Designing a minibinder against Cx9C motif-containing protein 4

Target, mitochondrial Cx9C motif-containing protein 4 from a yeast: MSDEINETCKPQACAIQNCLMKNGYNESKCSYYIDELYKCCKKFYESNGSSASSVCCPKFNLLQLKLKQRELGQIDANLIDTKHG

Starting binder, 93 residues: MSIKELAEQVAEKLKALVKDKNNKQIKPIIDLLRELREQVTDPEHEKIVEAMLVVLRIQLRIIGPDDLPLDSSNPPFWSQIEYFISYLEKKLV

The predicted pose of the binder on its target:
């Protein structure tokens, strides 16, 4: 129990949930904010090392997978029901 | 389980989530919500159960299923969780 919980990227995490509320819980309309969270988390790990943690970020290995998927134009299938087109 | 029993269990687990704030708690709640979704027929209830699923599914899929503390000060997430608890208890229980 400590104040050591890392909340880096909290504004970006909050923005995703705000987007869902504003857009009828349509995940595909919130892709921008999901990308912004991943960018923030990438910077977090670059600054703090891959073994660091934030409650707002996926673990390093999962983040790398998500970044690669989004760089290749692939939509995160677990978040939206979108087919390759 | 009945709609009432499922709603009671989801509400109890959401209250535990508010208390314990551990990301690992989310998947069991999603599993119960999927069962509840299959049984509710009122369109209003269907919409709210789907909203609960989206909120929790996004949290789980973005962060992963790890045994990590949740951000205790994510007001949009926690305010929605509190609303869902109230809805379940007043409308489905």
């Amino acid at each position: 129990m400590s104040d050591e919980i890392n909340e880096t990227c909290k504004p970006q995490a909050c923005a995703i949930q705000n987007c869902l509320m504003k857009n009828g819980y349509n995940e595909s309309k919130c892709s921008y904010y999901i990308d912004e969270l991943y960018k923030c988390c990438k910077k977090f790990y670059e600054s703090n090392g891959s073994s660091a943690s934030s409650v707002c970020c996926p673990k390093f290995n999962l983040l790398q997978l998500k970044l690669k998927q989004r760089e290749l134009g692939q939509i995160d299938a677990n978040l939206i029901d979108t087919k390759h087109g | 389980m009945s709609i009432k029993e499922l709603a009671e269990q989801v509400a109890e687990k959401l209250k535990a989530l508010v208390k314990d704030k551990n990301n690992k708690q989310i998947k069991p709640i999603i599993d119960l919500l999927r069962e509840l979704r299959e049984q509710v027929t009122d369109p209003e209830h269907e919409k709210i159960v789907e909203a609960m699923l989206v909120v929790l599914r996004i949290q789980l899929r973005i962060i992963g299923p790890d045994d990590l503390p949740l951000d205790s000060s994510n007001p949009p997430f926690w305010s929605q969780i509190e609303y869902f608890i109230s809805y379940l208890e007043k409308k489905l229980v």

The binder's third helix lies against target I16, L20, Y25, E27 and L37. The following loop reaches target K10, C14 and K59, and the fourth helix meets target Q17, N18, M21 and Y25. All structures and outcomes here are computed predictions about the interface, not measurements.

Each candidate is compared with its parent, the best design so far. Residues belong to the binder unless marked as the target's.

Can I order P76L with F77M without worrying about losing binding?

Prediction: No, binding likely drops sharply. In the parent's fourth helix, P76 rests against target Q17 and N18, and F77 against target Q17. The candidate cannot be placed reliably on the target. Losing the rigid proline, the flat aromatic ring or both may be responsible.

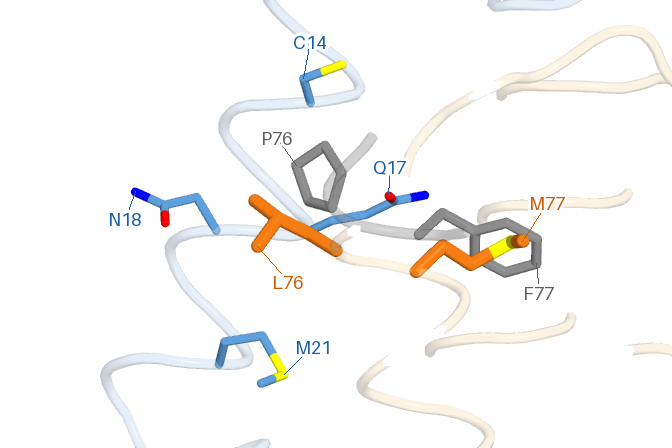
P76L and F77M beside target C14, Q17, N18 and M21, with old side chains gray, new ones orange and target residues blue. Only one of the repeated predictions is pictured each time, with dashes for its possible hydrogen bonds; some don't hold up in repeat predictions, and the text doesn't count them.

What is the call on S72D with F77W: keep, cut, or indifferent?

Prediction: Cut; binding worsens greatly. Loop residue S72 has no stable target contact, while F77 lies against target Q17. No dependable binding arrangement emerges for the candidate. Tryptophan may be too bulky here, but the added negative charge could also contribute.

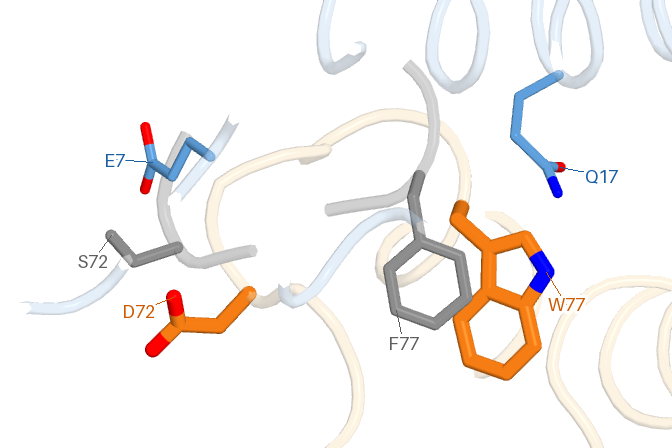
F77W and S72D with target E7 and Q17.

Quick sanity check on S72N: gain, loss, or wash?

Prediction: Wash. Neither serine nor asparagine holds a steady contact with the target, which may explain why this polar swap matters little. Neighboring D71 stops packing against target K10 at no evident cost. The parent stays.

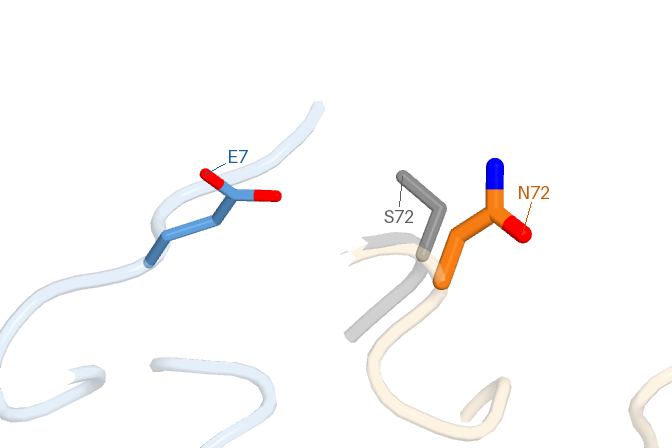
S72N shown with target E7.

What does I63E with S73A do to binding?

Prediction: It impairs binding. I63, at the end of the third helix, only brushes target V55, C57, P58 and K59, while S73 hydrogen-bonds to target K10 through both side chain and backbone. The candidate's placement is uncertain. Removing the serine hydroxyl or putting a charge beside a largely nonpolar patch could each hurt, and neither mutation is kept.

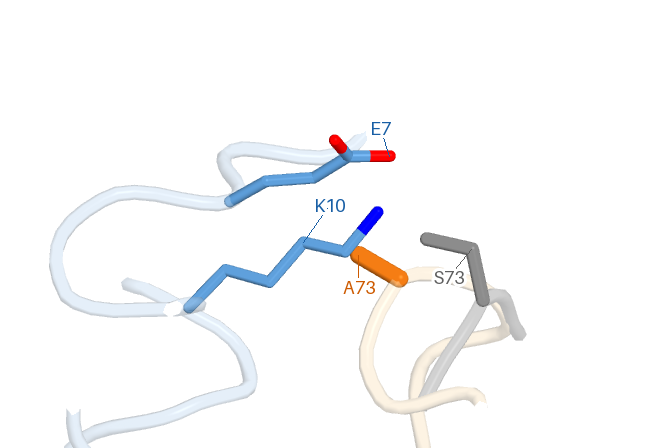
S73A near target E7 and K10.

Can I order P75R without putting binding at risk?

Prediction: Yes, binding should hold steady. Neither proline nor arginine at this first turn of the fourth helix engages the target consistently. Elsewhere, L68 gains packing against target K59, but with no overall benefit the parent is retained.

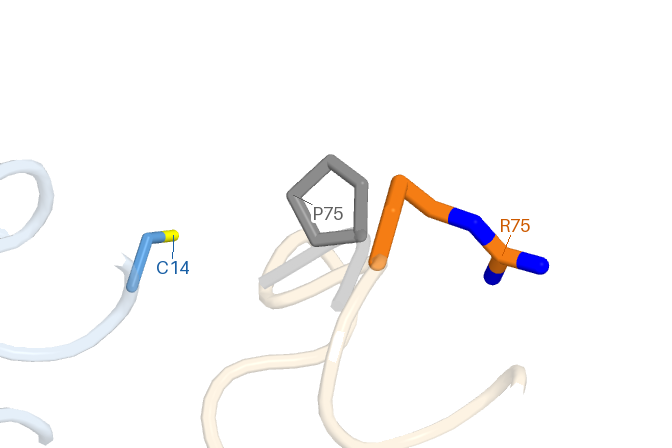
P75R shown with target C14.

Keep, cut, or indifferent on L70Y with F77M?

Prediction: Cut; binding is far worse. Loop residue L70 has no lasting target contact, F77 meets target Q17, and the candidate finds no trustworthy fit. Every candidate replacing F77 has fared badly, suggesting that its ring matters, although a second mutation always clouds the comparison.

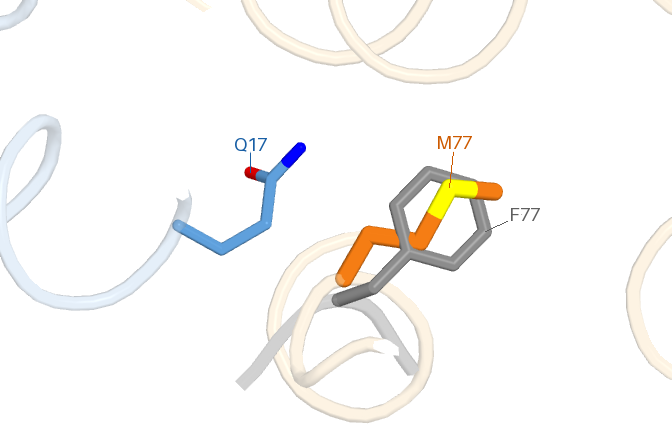
F77M laid onto the parent's pose, beside target Q17.

Is I63L with N74D a gain, a loss, or a wash?

Prediction: A wash. L63 packs against target C57, which isoleucine only grazes. Meanwhile, the packing of loop residue N74 against target C14 fades to a light touch on target C14 and Q17. The effects may cancel, or both may be small. The parent stays.

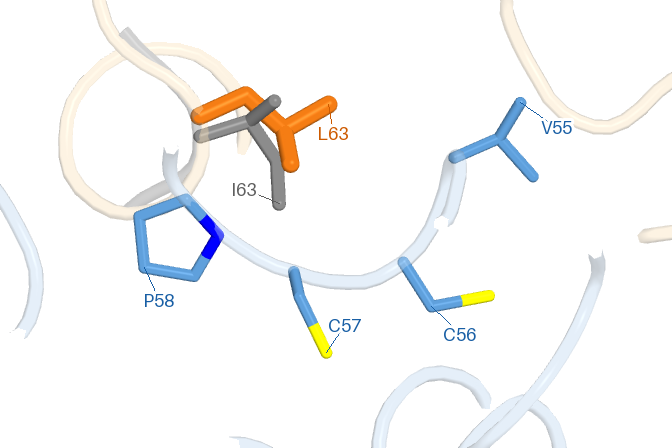
I63L beside target V55, C56, C57 and P58.

How does I63P affect binding?

Prediction: It impairs binding severely. The parent's isoleucine makes only glancing contact with the target loop around C57, yet the candidate has no reliable bound position. Those light contacts hardly explain the drop. Proline lacks a backbone amide hydrogen and may distort the end of the helix.

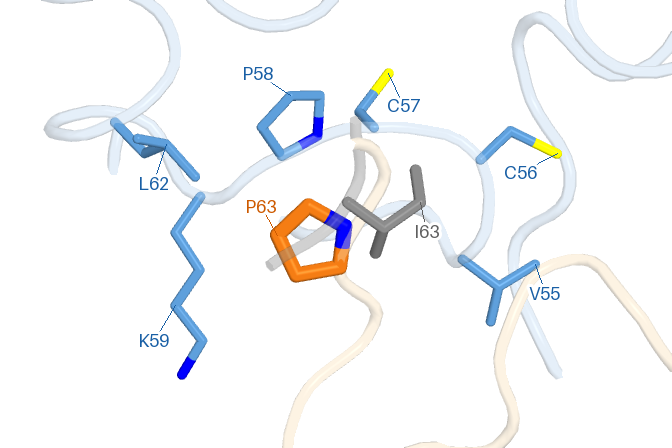
I63P with target V55 through K59 and L62.

Is I62W safe to order without losing binding?

Prediction: No, binding likely drops. From the third helix, I62 nestles against the hydrophobic target residues I16 and L37. Tryptophan merely skims target L37, Y38, P58 and K66, and D71 loses its packing against target K10. The large ring probably cannot settle where the compact isoleucine fits, so I62 stays.

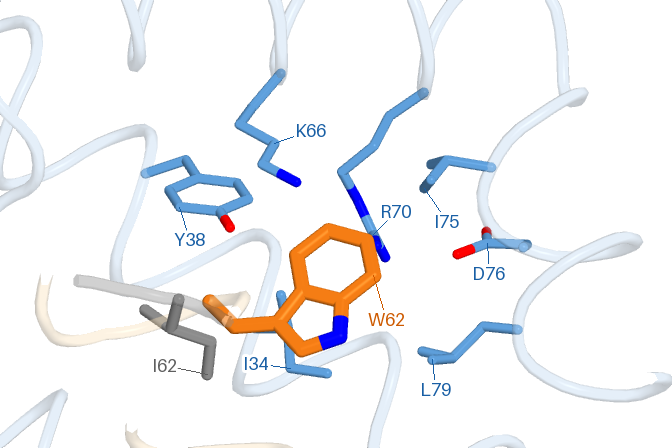
I62W among target residues including I34, Y38 and K66.

What is the call on I58T: keep, cut, or indifferent?

Prediction: Keep; binding improves. I58, in the third helix, packs against target I16, L20 and E27. Threonine gives up target I16, keeps the others and adds a hydrogen bond to target E27. Its methyl and hydroxyl groups seem suited to this border between nonpolar and charged surface. L68 also gains contact with target K59. This candidate becomes the parent.

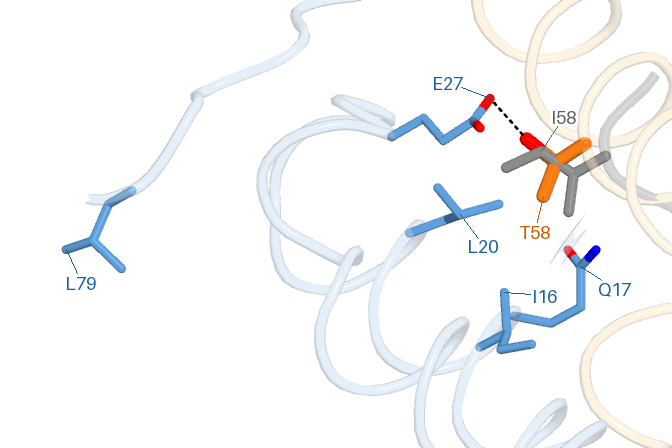
I58T with target I16, Q17, L20, E27 and L79.

Quick check on I26L with S73N: gain, loss, or wash?

Prediction: Gain. Position 26, in the second helix, has no steady target contact either way. In this parent, S73 hydrogen-bonds to target E7 and K10, whereas asparagine both bonds to and packs against target K10. Elsewhere, I62 gains target I34 and P69 loses target V55. The longer amide may fit the lysine better, though I26L could help through the fold. Both mutations carry forward.

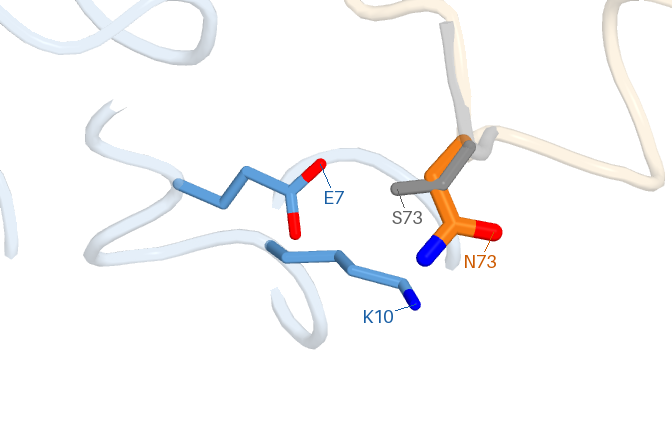
S73N beside target E7 and K10.

What happens to binding with I30Q and L68I?

Prediction: It is greatly impaired. Loop residue L68 leans on target K59, a contact that isoleucine loses. Position 30, in the second helix, has no stable target contact before or after, but a polar glutamine could disturb the binder's own packing. The causes cannot be separated, and both mutations are dropped.

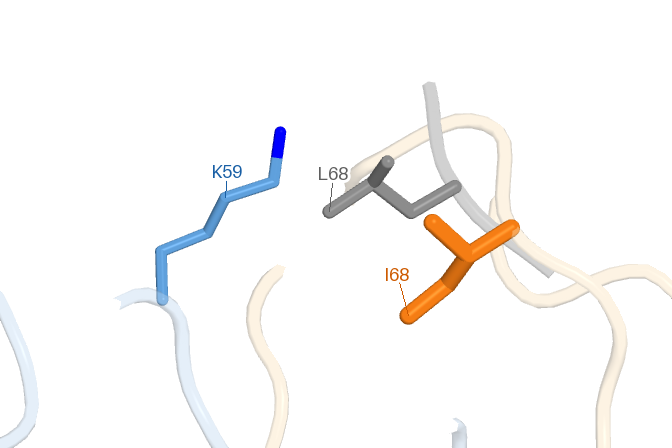
L68I shown with target K59.

Can I order K21P with S72P without worrying about binding?

Prediction: Yes, binding should improve. P72 packs against target I5, where serine has no consistent partner. Its nonpolar ring suits an isoleucine and may also stiffen the loop. Position 21, in another loop, makes no steady target contact in either form, though an indirect contribution is possible. Both prolines join the parent.

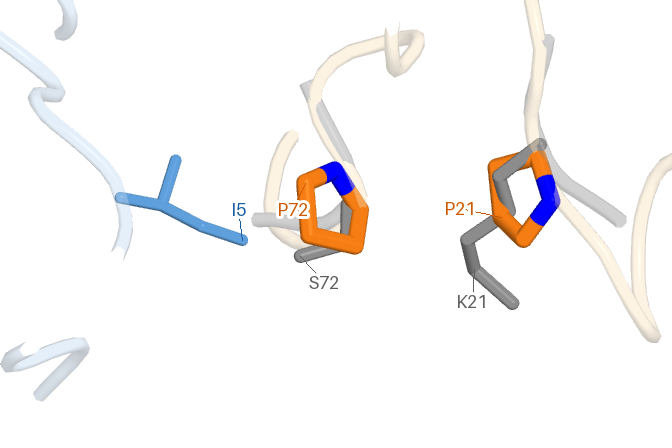
S72P and K21P, shown with target I5.

Keep, cut, or indifferent on N73P?

Prediction: Cut; binding worsens. N73 packs against target K10 and hydrogen-bonds to it through the binder's backbone. Proline touches target E7, K10 and V55 but loses that bond, and P72 leaves target I5. D71 no longer sits near the like charge of target E7, yet this relief apparently cannot offset what looks like a reshaped loop.

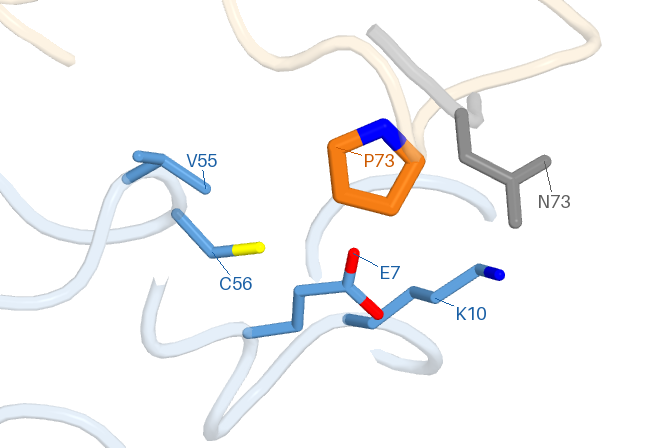
N73P with target E7, K10, V55 and C56.

Is L68F a gain, a loss, or a wash?

Prediction: A wash. Phenylalanine preserves leucine's contact with target K59 and spreads onto target S53, S54 and V55. The contacts do not explain why the wider footprint brings no benefit. The parent keeps L68.

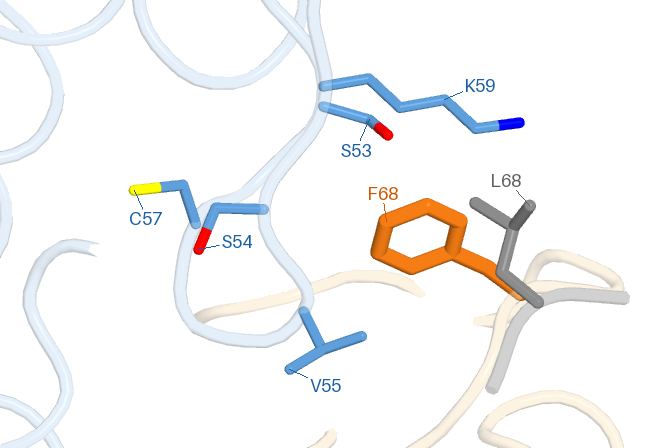
L68F beside target S53, S54, V55, C57 and K59.

What does I63Q with P75E do to binding?

Prediction: It enhances binding. Glutamine retains the packing that I63 makes against target C56 and C57 in this parent, and adds hydrogen bonds to the backbone of target V55 and C57. Position 75 only grazes target C14 either way. P69 gains target V55 and D71 gains target E7 and C56, while D66 stops packing against target K59. A neutral amide can both donate and accept backbone hydrogen bonds, unlike leucine or charged glutamate, so Q63 is a plausible cause, although P75E may share the credit. Both are kept.

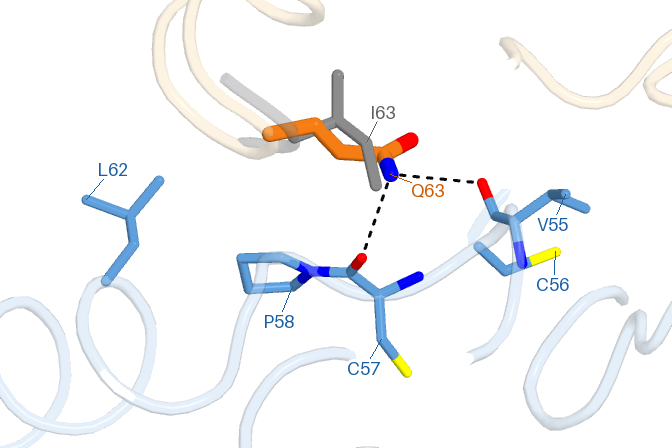
I63Q with target V55, C56, C57, P58 and L62.

The best design overall carries K21P, I26L, I58T, I63Q, S72P, S73N and P75E. It is predicted to bind far better than the start, with a confidently modelled interface.

Final sequence: MSIKELAEQVAEKLKALVKDPNNKQLKPIIDLLRELREQVTDPEHEKIVEAMLVVLRTQLRIQGPDDLPLDPNNEPFWSQIEYFISYLEKKLV

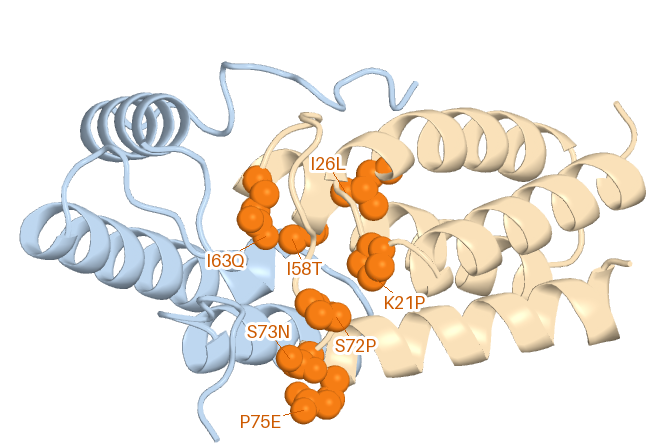
The whole final complex, with the target pale blue, the binder pale orange and side chains that differ from the start as orange spheres.

For this target, the predictions favor a helix with compact nonpolar side chains: A51, V54 and V55 around target Y25, and I62 against target I16 and I34. They also favor polar groups with specific partners, namely T58 and R61 at target E27, Q63 at the backbone of target V55 and C57, and salt bridges from D66 to target K59 and from R34 to target D81.

In the loop, they favor leucine or phenylalanine at 68 against target K59, proline at 72 against target I5, and a hydrogen-bonding residue at 73 beside target E7 and K10. In the fourth helix, they favor retaining P76 and F77 against target Q17, with Q80 bonding to target Q17 and Y25.

The predictions argue most clearly against tryptophan at 62 and proline at 63 or 73. Replacing F77 also looks risky, as do the pairs I63E with S73A and I30Q with L68I, though none of those effects is isolated.